Designing an antibody against a Staphylococcus pseudintermedius DUF7149 protein

How does a binder grip a surface where oily side chains lie among charged ones? Burying the former is usually rewarded, while stripping water from the latter is costly unless they find polar partners. A largely helical site on the DUF7149 domain-containing protein of Staphylococcus pseudintermedius poses this problem.

Target sequence: MMSKEKLNTKAFQEIIAYYLNERLIYKNLEIKKVIITNGLSWFIIEAKEIEKYFFKNKNLIDLVTKFYNNQLSSNKTDFLYSEVIAPEIDKSIEKGITIAHFDLRHALKQGDKIEIKKII

Starting antibody Fv: VH: QVQLVQSGAEVKKPGASVKVSCKASGYTLDSQALSWVRQAPGQGIEWMGWIYPDVGYPNYAQKVQGRVTMTTDRSTSTAYMDLRSLRSDDTAVYYCARRSGYDERTGYYSDSLDVWGQGTTVTVSS VL: DVVMTQSPLSLPVTLGQPASISCRSSQSLSGSNGYAYLNWFQQRPGQSPRRLIYKLSNRASGVPDRFSGSGSGTDFTLKISRVEAEDVGFYYCMQTLDTPYTFGGGTKVEIK

Modelled complex:
């Protein structure tokens, strides 16, 4: 469960992997944000932040591309998440990747209008 | 106990190739990356690259790109480093070293080298 | 590539006295969480390197508490609070922020 105290979760790893697959394999440039949520607590990462912190690493990009093109000797997604993406998430957090956090309970109590863009 | 056991010393002539083996015991050579480093006589340590054993994907340092091949044989839990077109300045002790993974103390992936082989001396002389 | 510079190159010490080894990186290794991608290794004569410190200040299993790591940004220090005879050998810092992983040039610790 993603929280302010523990950001590098499987959900974060999965959504980064999803973004990279869309970007690298399907050439999808239309994703503007990714969202991790349990319905009340929302974590939002701009695509520009993902591009900034993940695409400078040529070896990461090459490895992920080969993974999704079935050019490696294994297709296990748990390898991709835990050995490849998770260490890069740690580095991105330490380098200052911006992750917006909203608690919907506070926003609803204030009468705020919240627009949610879900990227799947 | 976790160990990395390397093949024995090699003496080669310039232009030849050498293939060093690194056998893992006490754990499965599968998910954690395995680095190769070398140490020339009286010199510091140079990282040569790593391989992810379960997917067979290597990442080579630029200095050795084009001359090195890193492979694994998961059935024997053994990694290999093949260095070609040897020169006298390739004379060194070659080590394999395992990349550490998730560390519960820090809550982070540490990316350190936690287990080292005993080293393999490669001498390149004419 | 991240360049790692160690000093001193040679450190003669008296048994029971403290020793200090400096390591400087060409780029910041510190993050927002107070850790750094900086490691220390010990290589005793005739042996392979062994890990002493990882992620700035964390002692590896079996490493005595007389070894400590500290620093931030680009400046890092390994301290031995009371040098023992078994501490003779070479010490190396290593960064793991970016590939290629790079090592300092080493510091030889020897007893006076």
């Amino acid at each position: 469960m993603m929280s302010k105290e523990k950001l590098n979760t499987k959900a974060f790893q999965e959504i980064i992997a999803y973004y990279l697959n869309e970007r690298l394999i399907y050439k999808n440039l239309e994703i503007k944000k990714v969202i991790i949520t349990n319905g009340l607590s929302w974590f939002i990462i701009e695509a520009k932040e993902i591009e900034k912190y993940f695409f400078k690493n040529k070896n990461l990009i090459d490895l992920v591309t080969k993974f999704y093109n079935n050019q490696l000797s294994s297709n296990k997604t748990d390898f991709l998440y835990s050995e490849v993406i998770a260490p890069e998430i740690d580095k991105s957090i330490e380098k200052g990747i911006t992750i917006a956090h909203f608690d919907l309970r506070h926003a609803l109590k204030q009468g705020d209008k919240i627009e949610i863009k879900k990227i799947i | 106990q976790v160990q990395l056991v390397q093949s024995g010393a090699e003496v080669k002539k310039p232009g030849a190739s050498v293939k060093v083996s690194c056998k893992a015991s006490g754990y499965t050579l599968d998910s954690q990356a395995l680095s190769w480093v070398r140490q020339a006589p009286g010199q510091g340590i140079e990282w040569m690259g790593w391989i992810y054993p379960d997917v067979g994907y290597p990442n080579y340092a630029q200095k050795v790109q084009g001359r090195v091949t890193m492979t694994t044989d998961r059935s024997t839990s053994t990694a290999y480093m093949d260095l070609r077109s040897l020169r006298s300045d390739d004379t060194a002790v070659y080590y394999c070293a395992r990349r550490s993974g998730y560390d519960e103390r820090t809550g982070y992936y540490s990316d350190s080298l936690d287990v080292w082989g005993q080293g393999t001396t490669v001498t390149v002389s004419s | 590539d991240v360049v790692m510079t160690q000093s001193p190159l040679s450190l003669p010490v008296t048994l029971g006295q403290p020793a200090s080894i400096s390591c400087r990186s060409s780029q910041s290794l510190s993050g927002s969480n107070g850790y750094a991608y900086l490691n220390w290794f010990q290589q005793r004569p005739g042996q392979s390197p062994r890990r002493l410190i990882y992620k700035l200040s964390n002692r590896a299993s079996g490493v005595p508490d007389r070894f400590s790591g500290s620093g931030s940004g680009t400046d890092f220090t390994l301290k031995i609070s009371r040098v023992e005879a078994e501490d003779v050998g070479f010490y190396y810092c290593m960064q793991t922020l970016d590939t290629p992983y790079t090592f300092g040039g080493g510091t030889k610790v020897e007893i006076k």

H: and L: mark the antibody's heavy and light chains, and unprefixed residues belong to the target. Numbering runs sequentially along each chain. All structures and binding effects here are computed, not measured. Each round mutates the baseline, the best design so far, and only improvements carry forward.

Problem. In the CDR-H2 loop, H:V55 rests against L72, S74 and F79, and its backbone hydrogen-bonds to S73. What does H:V55R do?

Solution. The modelled interaction gets much weaker, and no reliable pose emerges. A long, charged side chain probably suits these largely nonpolar neighbors poorly.

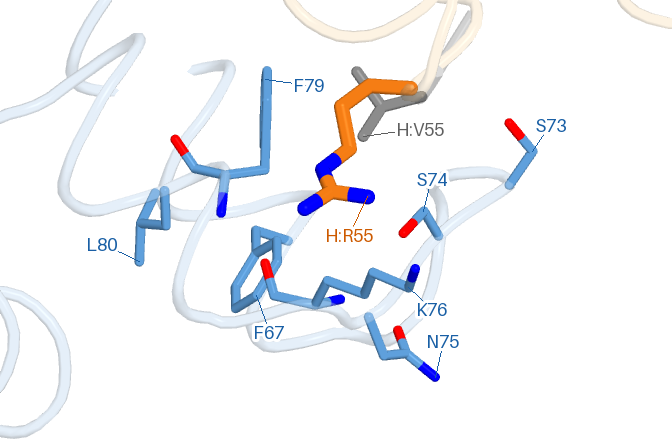
H:V55R overlaid on the earlier pose near S73, S74 and F79, with the old side chain gray, the new orange and target residues blue. In every panel, a dashed line is a polar contact in that particular model; the discussion ignores those that don't recur across predictions.

Problem. H:Y52, also in CDR-H2, lies against L63, F79 and E83. How does H:Y52V fare?

Solution. The calculation strongly disfavors it and cannot place the antibody with confidence. Valine is hydrophobic, but likely too short to replace the ring.

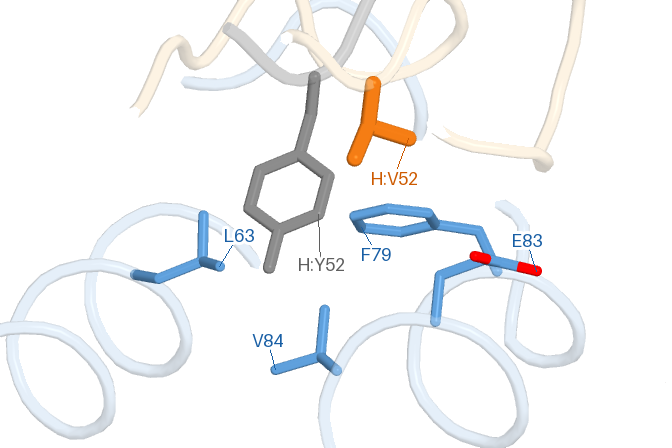
H:Y52V beside L63, F79 and E83.

Problem. L:K55 in CDR-L2 has no consistent target contact. Does L:K55S matter?

Solution. The modelled interaction gets stronger, and L:K55S joins the baseline. Serine has no consistent contact either, but L:Y37 gains a hydrogen bond to the K91 backbone, suggesting an indirect effect.

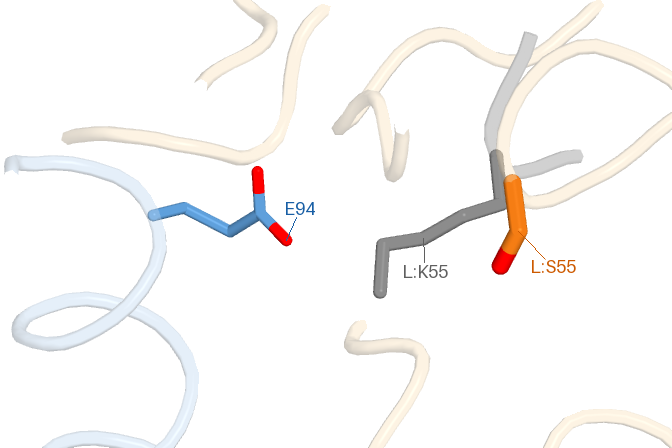
L:K55S shown with E94.

Problem. H:Y102 in CDR-H3 hydrogen-bonds to K6. What follows from H:Y102M?

Solution. Predicted binding is about unchanged, so tyrosine stays. Methionine loses the contact, but new hydrogen bonds may compensate, linking the H:G107 backbone to K6 and H:Y57 to the backbone of target N59.

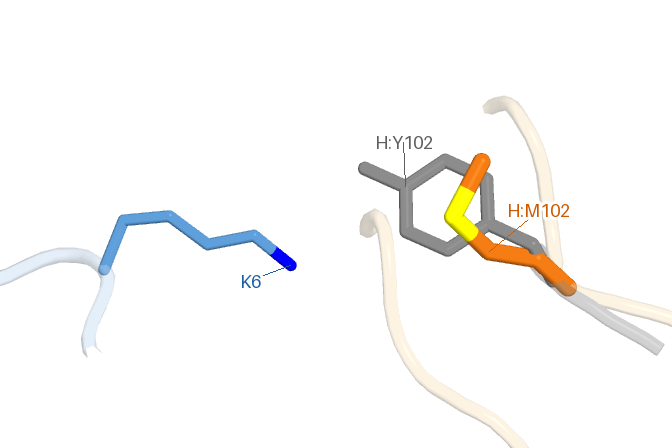
H:Y102M shown with K6.

Problem. H:Y108 in CDR-H3 leans on D90. What happens with H:Y108V?

Solution. The modelled interaction weakens. Valine only grazes D90, and H:V55 loses its bond to the S73 backbone. These losses apparently outweigh a new hydrogen bond between L:Y101 and K91.

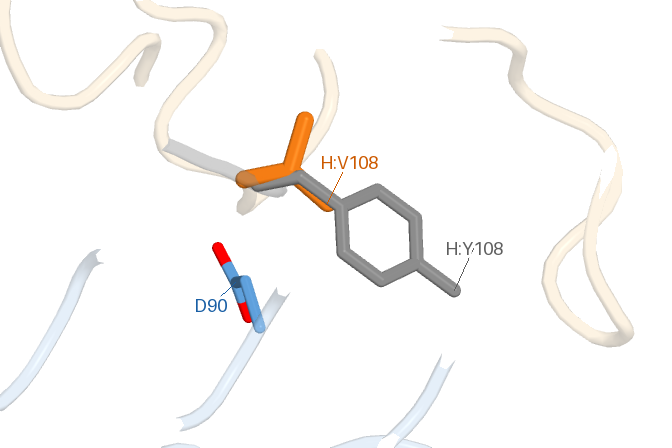
H:Y108V beside D90.

Problem. H:Y52 now contacts L63 and F79 and hydrogen-bonds to the E83 backbone. How does the polar substitution H:Y52N compare?

Solution. It is heavily disfavored by the calculation, leaving no dependable pose. With both valine and asparagine falling short, the large ring seems to be what counts.

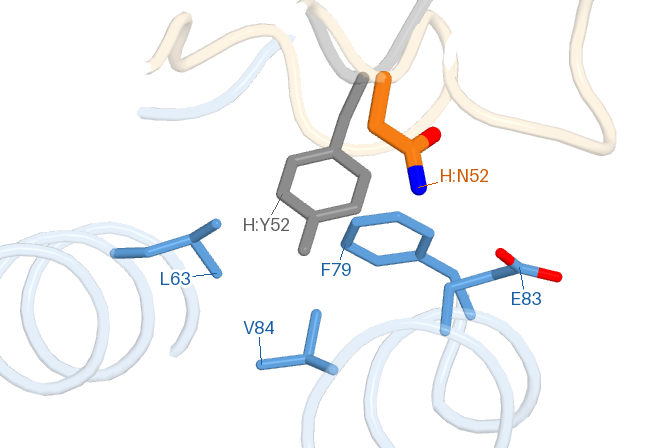
H:Y52N overlaid on the earlier pose near L63, F79 and E83.

Problem. H:Y109 in CDR-H3 covers A86 and P87, while its backbone bonds to D90. What does H:Y109L do?

Solution. The modelled interaction becomes far weaker, and the pose is uncertain. Branched leucine probably cannot reproduce a flat ring's fit against this helix.

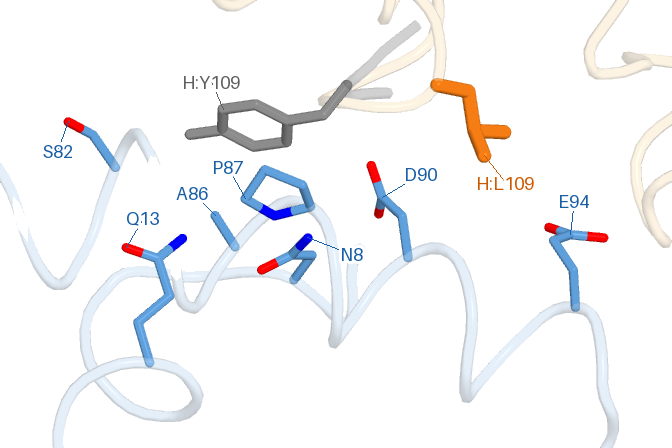
H:Y109L near A86, P87 and D90.

Problem. H:D54 in CDR-H2 makes a backbone hydrogen bond to S73. What comes of H:D54M?

Solution. The calculation favors it, and the baseline takes H:D54M. Methionine settles against S74 and F79, while H:Y52 trades its E83 hydrogen bond for contact with V84. A nonpolar side chain plausibly suits F79 better than a carboxylate does.

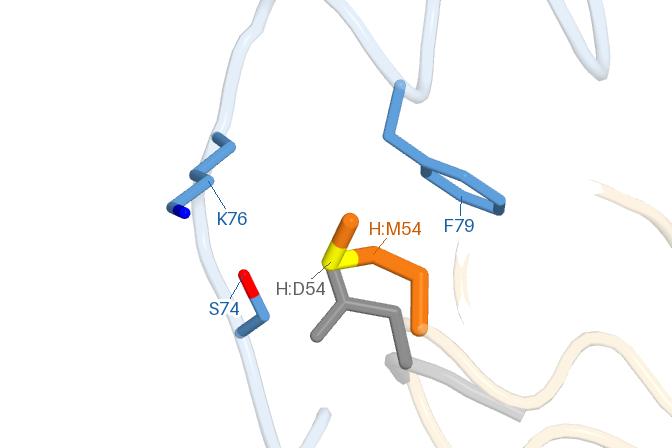
H:D54M beside S74, K76 and F79.

Problem. L:N33 in CDR-L1 has no persistent contact in this baseline. What is the effect of L:N33A?

Solution. The modelled interaction gets much weaker. Alanine brushes E94 and L:Y101 gains a hydrogen bond to K91, neither of which explains the drop. Asparagine may help shape the loop.

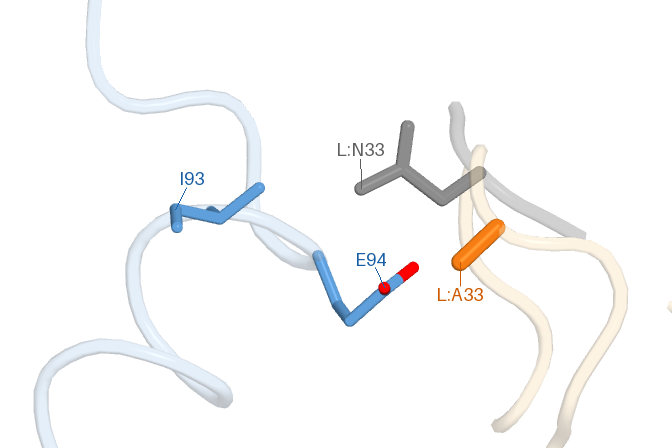
L:N33A near I93 and E94.

Problem. Next door, L:S32 lightly touches I93 and E94. How does L:S32Y fare?

Solution. It is disfavored by the calculation, although tyrosine reaches G96 and I120. Its bulk may carry a cost that the contacts do not reveal.

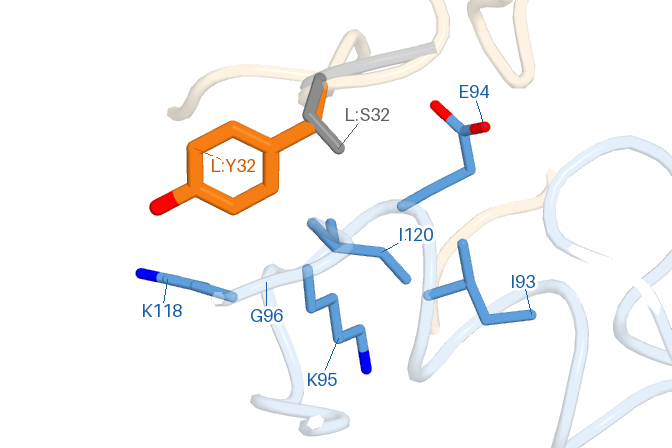
L:S32Y with I93, E94, G96 and I120.

Problem. H:Y109 still sits over A86 and P87. What happens when H:Y109F removes its hydroxyl?

Solution. The modelled interaction gets weaker. Phenylalanine keeps the P87 contact and the backbone bond to D90 but loses A86. Since leucine fares much worse, both ring and hydroxyl appear to contribute.

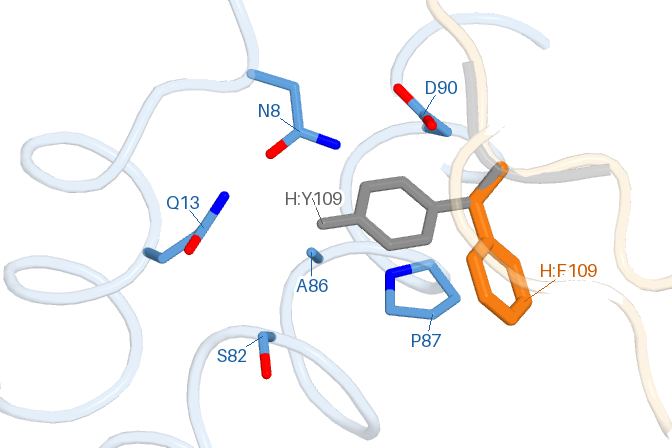
H:Y109F near A86, P87 and D90.

Problem. L:S30 in CDR-L1 just grazes E94. Does L:S30G change anything?

Solution. The calculation has no clear preference, so serine remains. Glycine also skims E94. The L:G31 backbone loses a hydrogen bond to E94, perhaps offset by one gained between L:Y101 and K91.

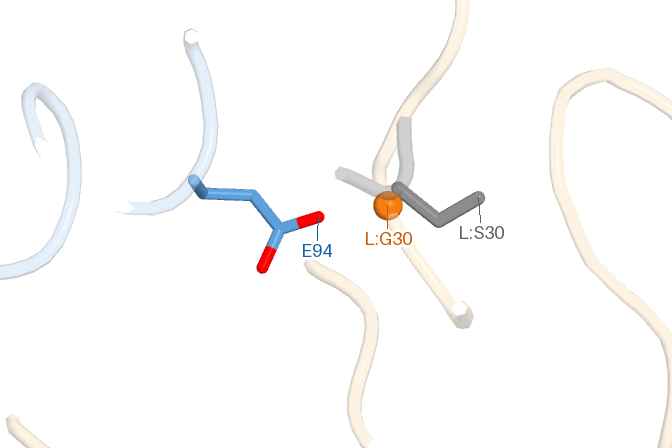
L:S30G beside E94.

Problem. L:S32 remains at the fringe of I93 and E94. What does L:S32F, a ring without a hydroxyl, do?

Solution. A weaker modelled interaction results. Phenylalanine meets I120, and H:Y109 adds packing against D90. Both rings tried here add contact without benefit, suggesting that a small residue fits better.

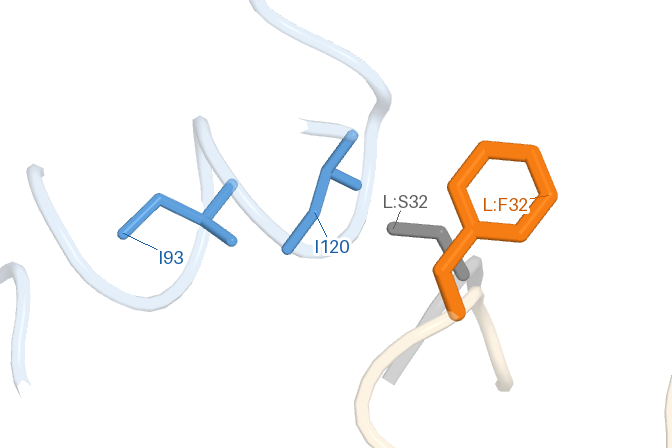
L:S32F with I93 and I120.

Problem. H:V55 touches L72, S74 and F79 and holds S73 through its backbone. What follows from H:V55Y?

Solution. The modelled interaction strengthens, so H:V55Y enters the baseline. Tyrosine keeps those contacts, adds L63, F67 and L80, and hydrogen-bonds to the backbones of K76 and L80. H:G56 gains a backbone bond to S73, while H:Y52 leaves E83. Unlike arginine, tyrosine seems to fill a hydrophobic pocket without burying a charge.

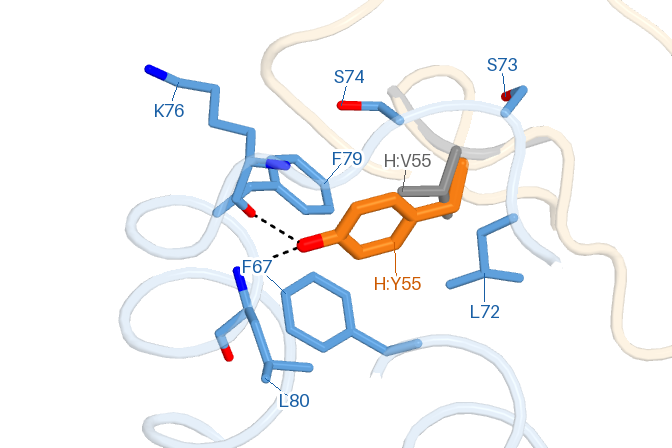
H:V55Y among F67, L72, K76, F79 and L80.

Problem. L:T96 in CDR-L3 bonds to K91 through its backbone. How does L:T96S compare?

Solution. The calculation disfavors it sharply. Serine makes no lasting contact, H:Y55 loses L63, and H:R99 loses its hydrogen bond to the E83 backbone. Threonine's methyl group may hold the loop in position.

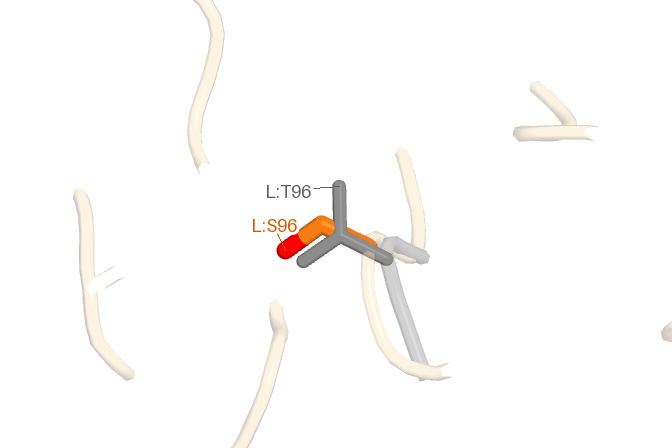
L:T96S, with the old binder overlaid on the new pose and no target residue near enough to draw.

Problem. H:Y55 sits among L63, F67, L72, F79 and L80, bonding to the K76 and L80 backbones. What does H:Y55M do?

Solution. The modelled interaction gets far weaker. Methionine keeps these hydrophobic neighbors and adds V84, but loses both bonds and the S74 contact. H:M54 lets go of S73 and K76, and H:Y52 swaps F79 for E83. Hydrophobicity alone seems insufficient to replace tyrosine.

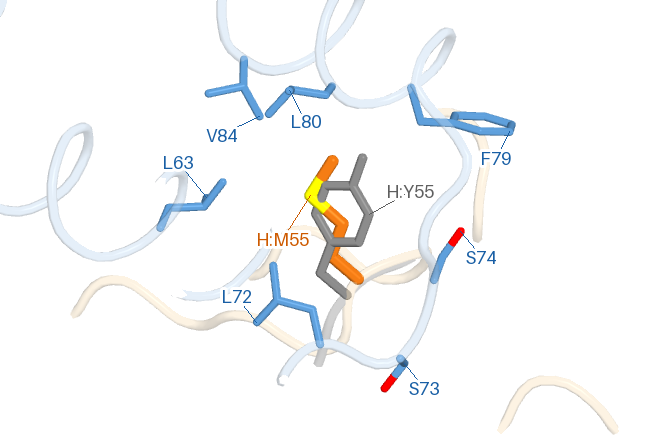
H:Y55M among L63, L72, F79, L80 and V84.

Problem. L:D98 in CDR-L3 forms a salt bridge with K95. What comes of L:D98Y?

Solution. Predicted binding holds roughly level, and aspartate is kept. Tyrosine lies against K95, while L:N33 loses a hydrogen bond to E94 that this baseline has. Packing may substitute for the charge pair.

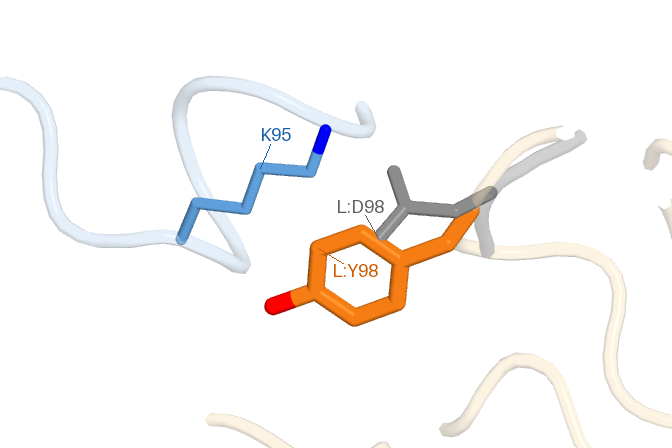
L:D98Y beside K95.

The best design combines L:K55S, H:D54M and H:V55Y. The calculation favors it far above the start and predicts its interface confidently.

Final sequence: VH: QVQLVQSGAEVKKPGASVKVSCKASGYTLDSQALSWVRQAPGQGIEWMGWIYPMYGYPNYAQKVQGRVTMTTDRSTSTAYMDLRSLRSDDTAVYYCARRSGYDERTGYYSDSLDVWGQGTTVTVSS VL: DVVMTQSPLSLPVTLGQPASISCRSSQSLSGSNGYAYLNWFQQRPGQSPRRLIYSLSNRASGVPDRFSGSGSGTDFTLKISRVEAEDVGFYYCMQTLDTPYTFGGGTKVEIK

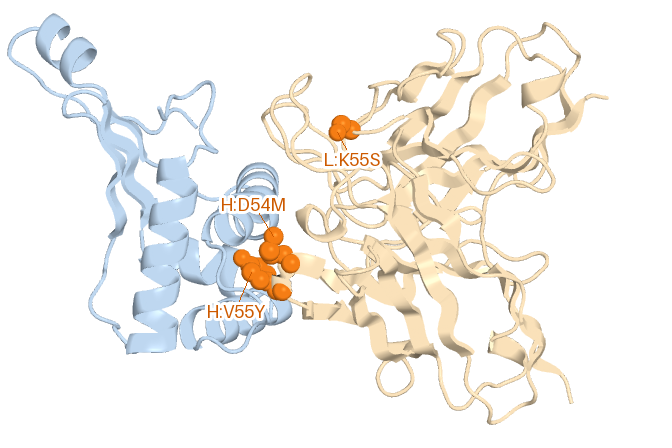
The final complex, with the target pale blue, the binder pale orange and the mutated side chains as orange spheres.

The predictions favor a binder that covers the hydrophobic patch around L63 and F79 with CDR-H2. That means a large ring at H:52, methionine over aspartate at H:54, and a tyrosine at H:55 that both packs and hydrogen-bonds, with the loop's backbone holding S73. In CDR-H3, they favor tyrosines at H:108 and H:109 against the stretch from A86 to D90.

In the model, H:R99 pairs with E83 and H:D111 with K91, though neither is tested by mutation, while K95 accepts aspartate or tyrosine at L:98. The predictions also favor serine over lysine at L:55 and keeping L:N33 and L:T96, despite their sparse contacts. They argue against shrinking the packing tyrosines, placing arginine at H:55 or adding an aromatic ring at L:32.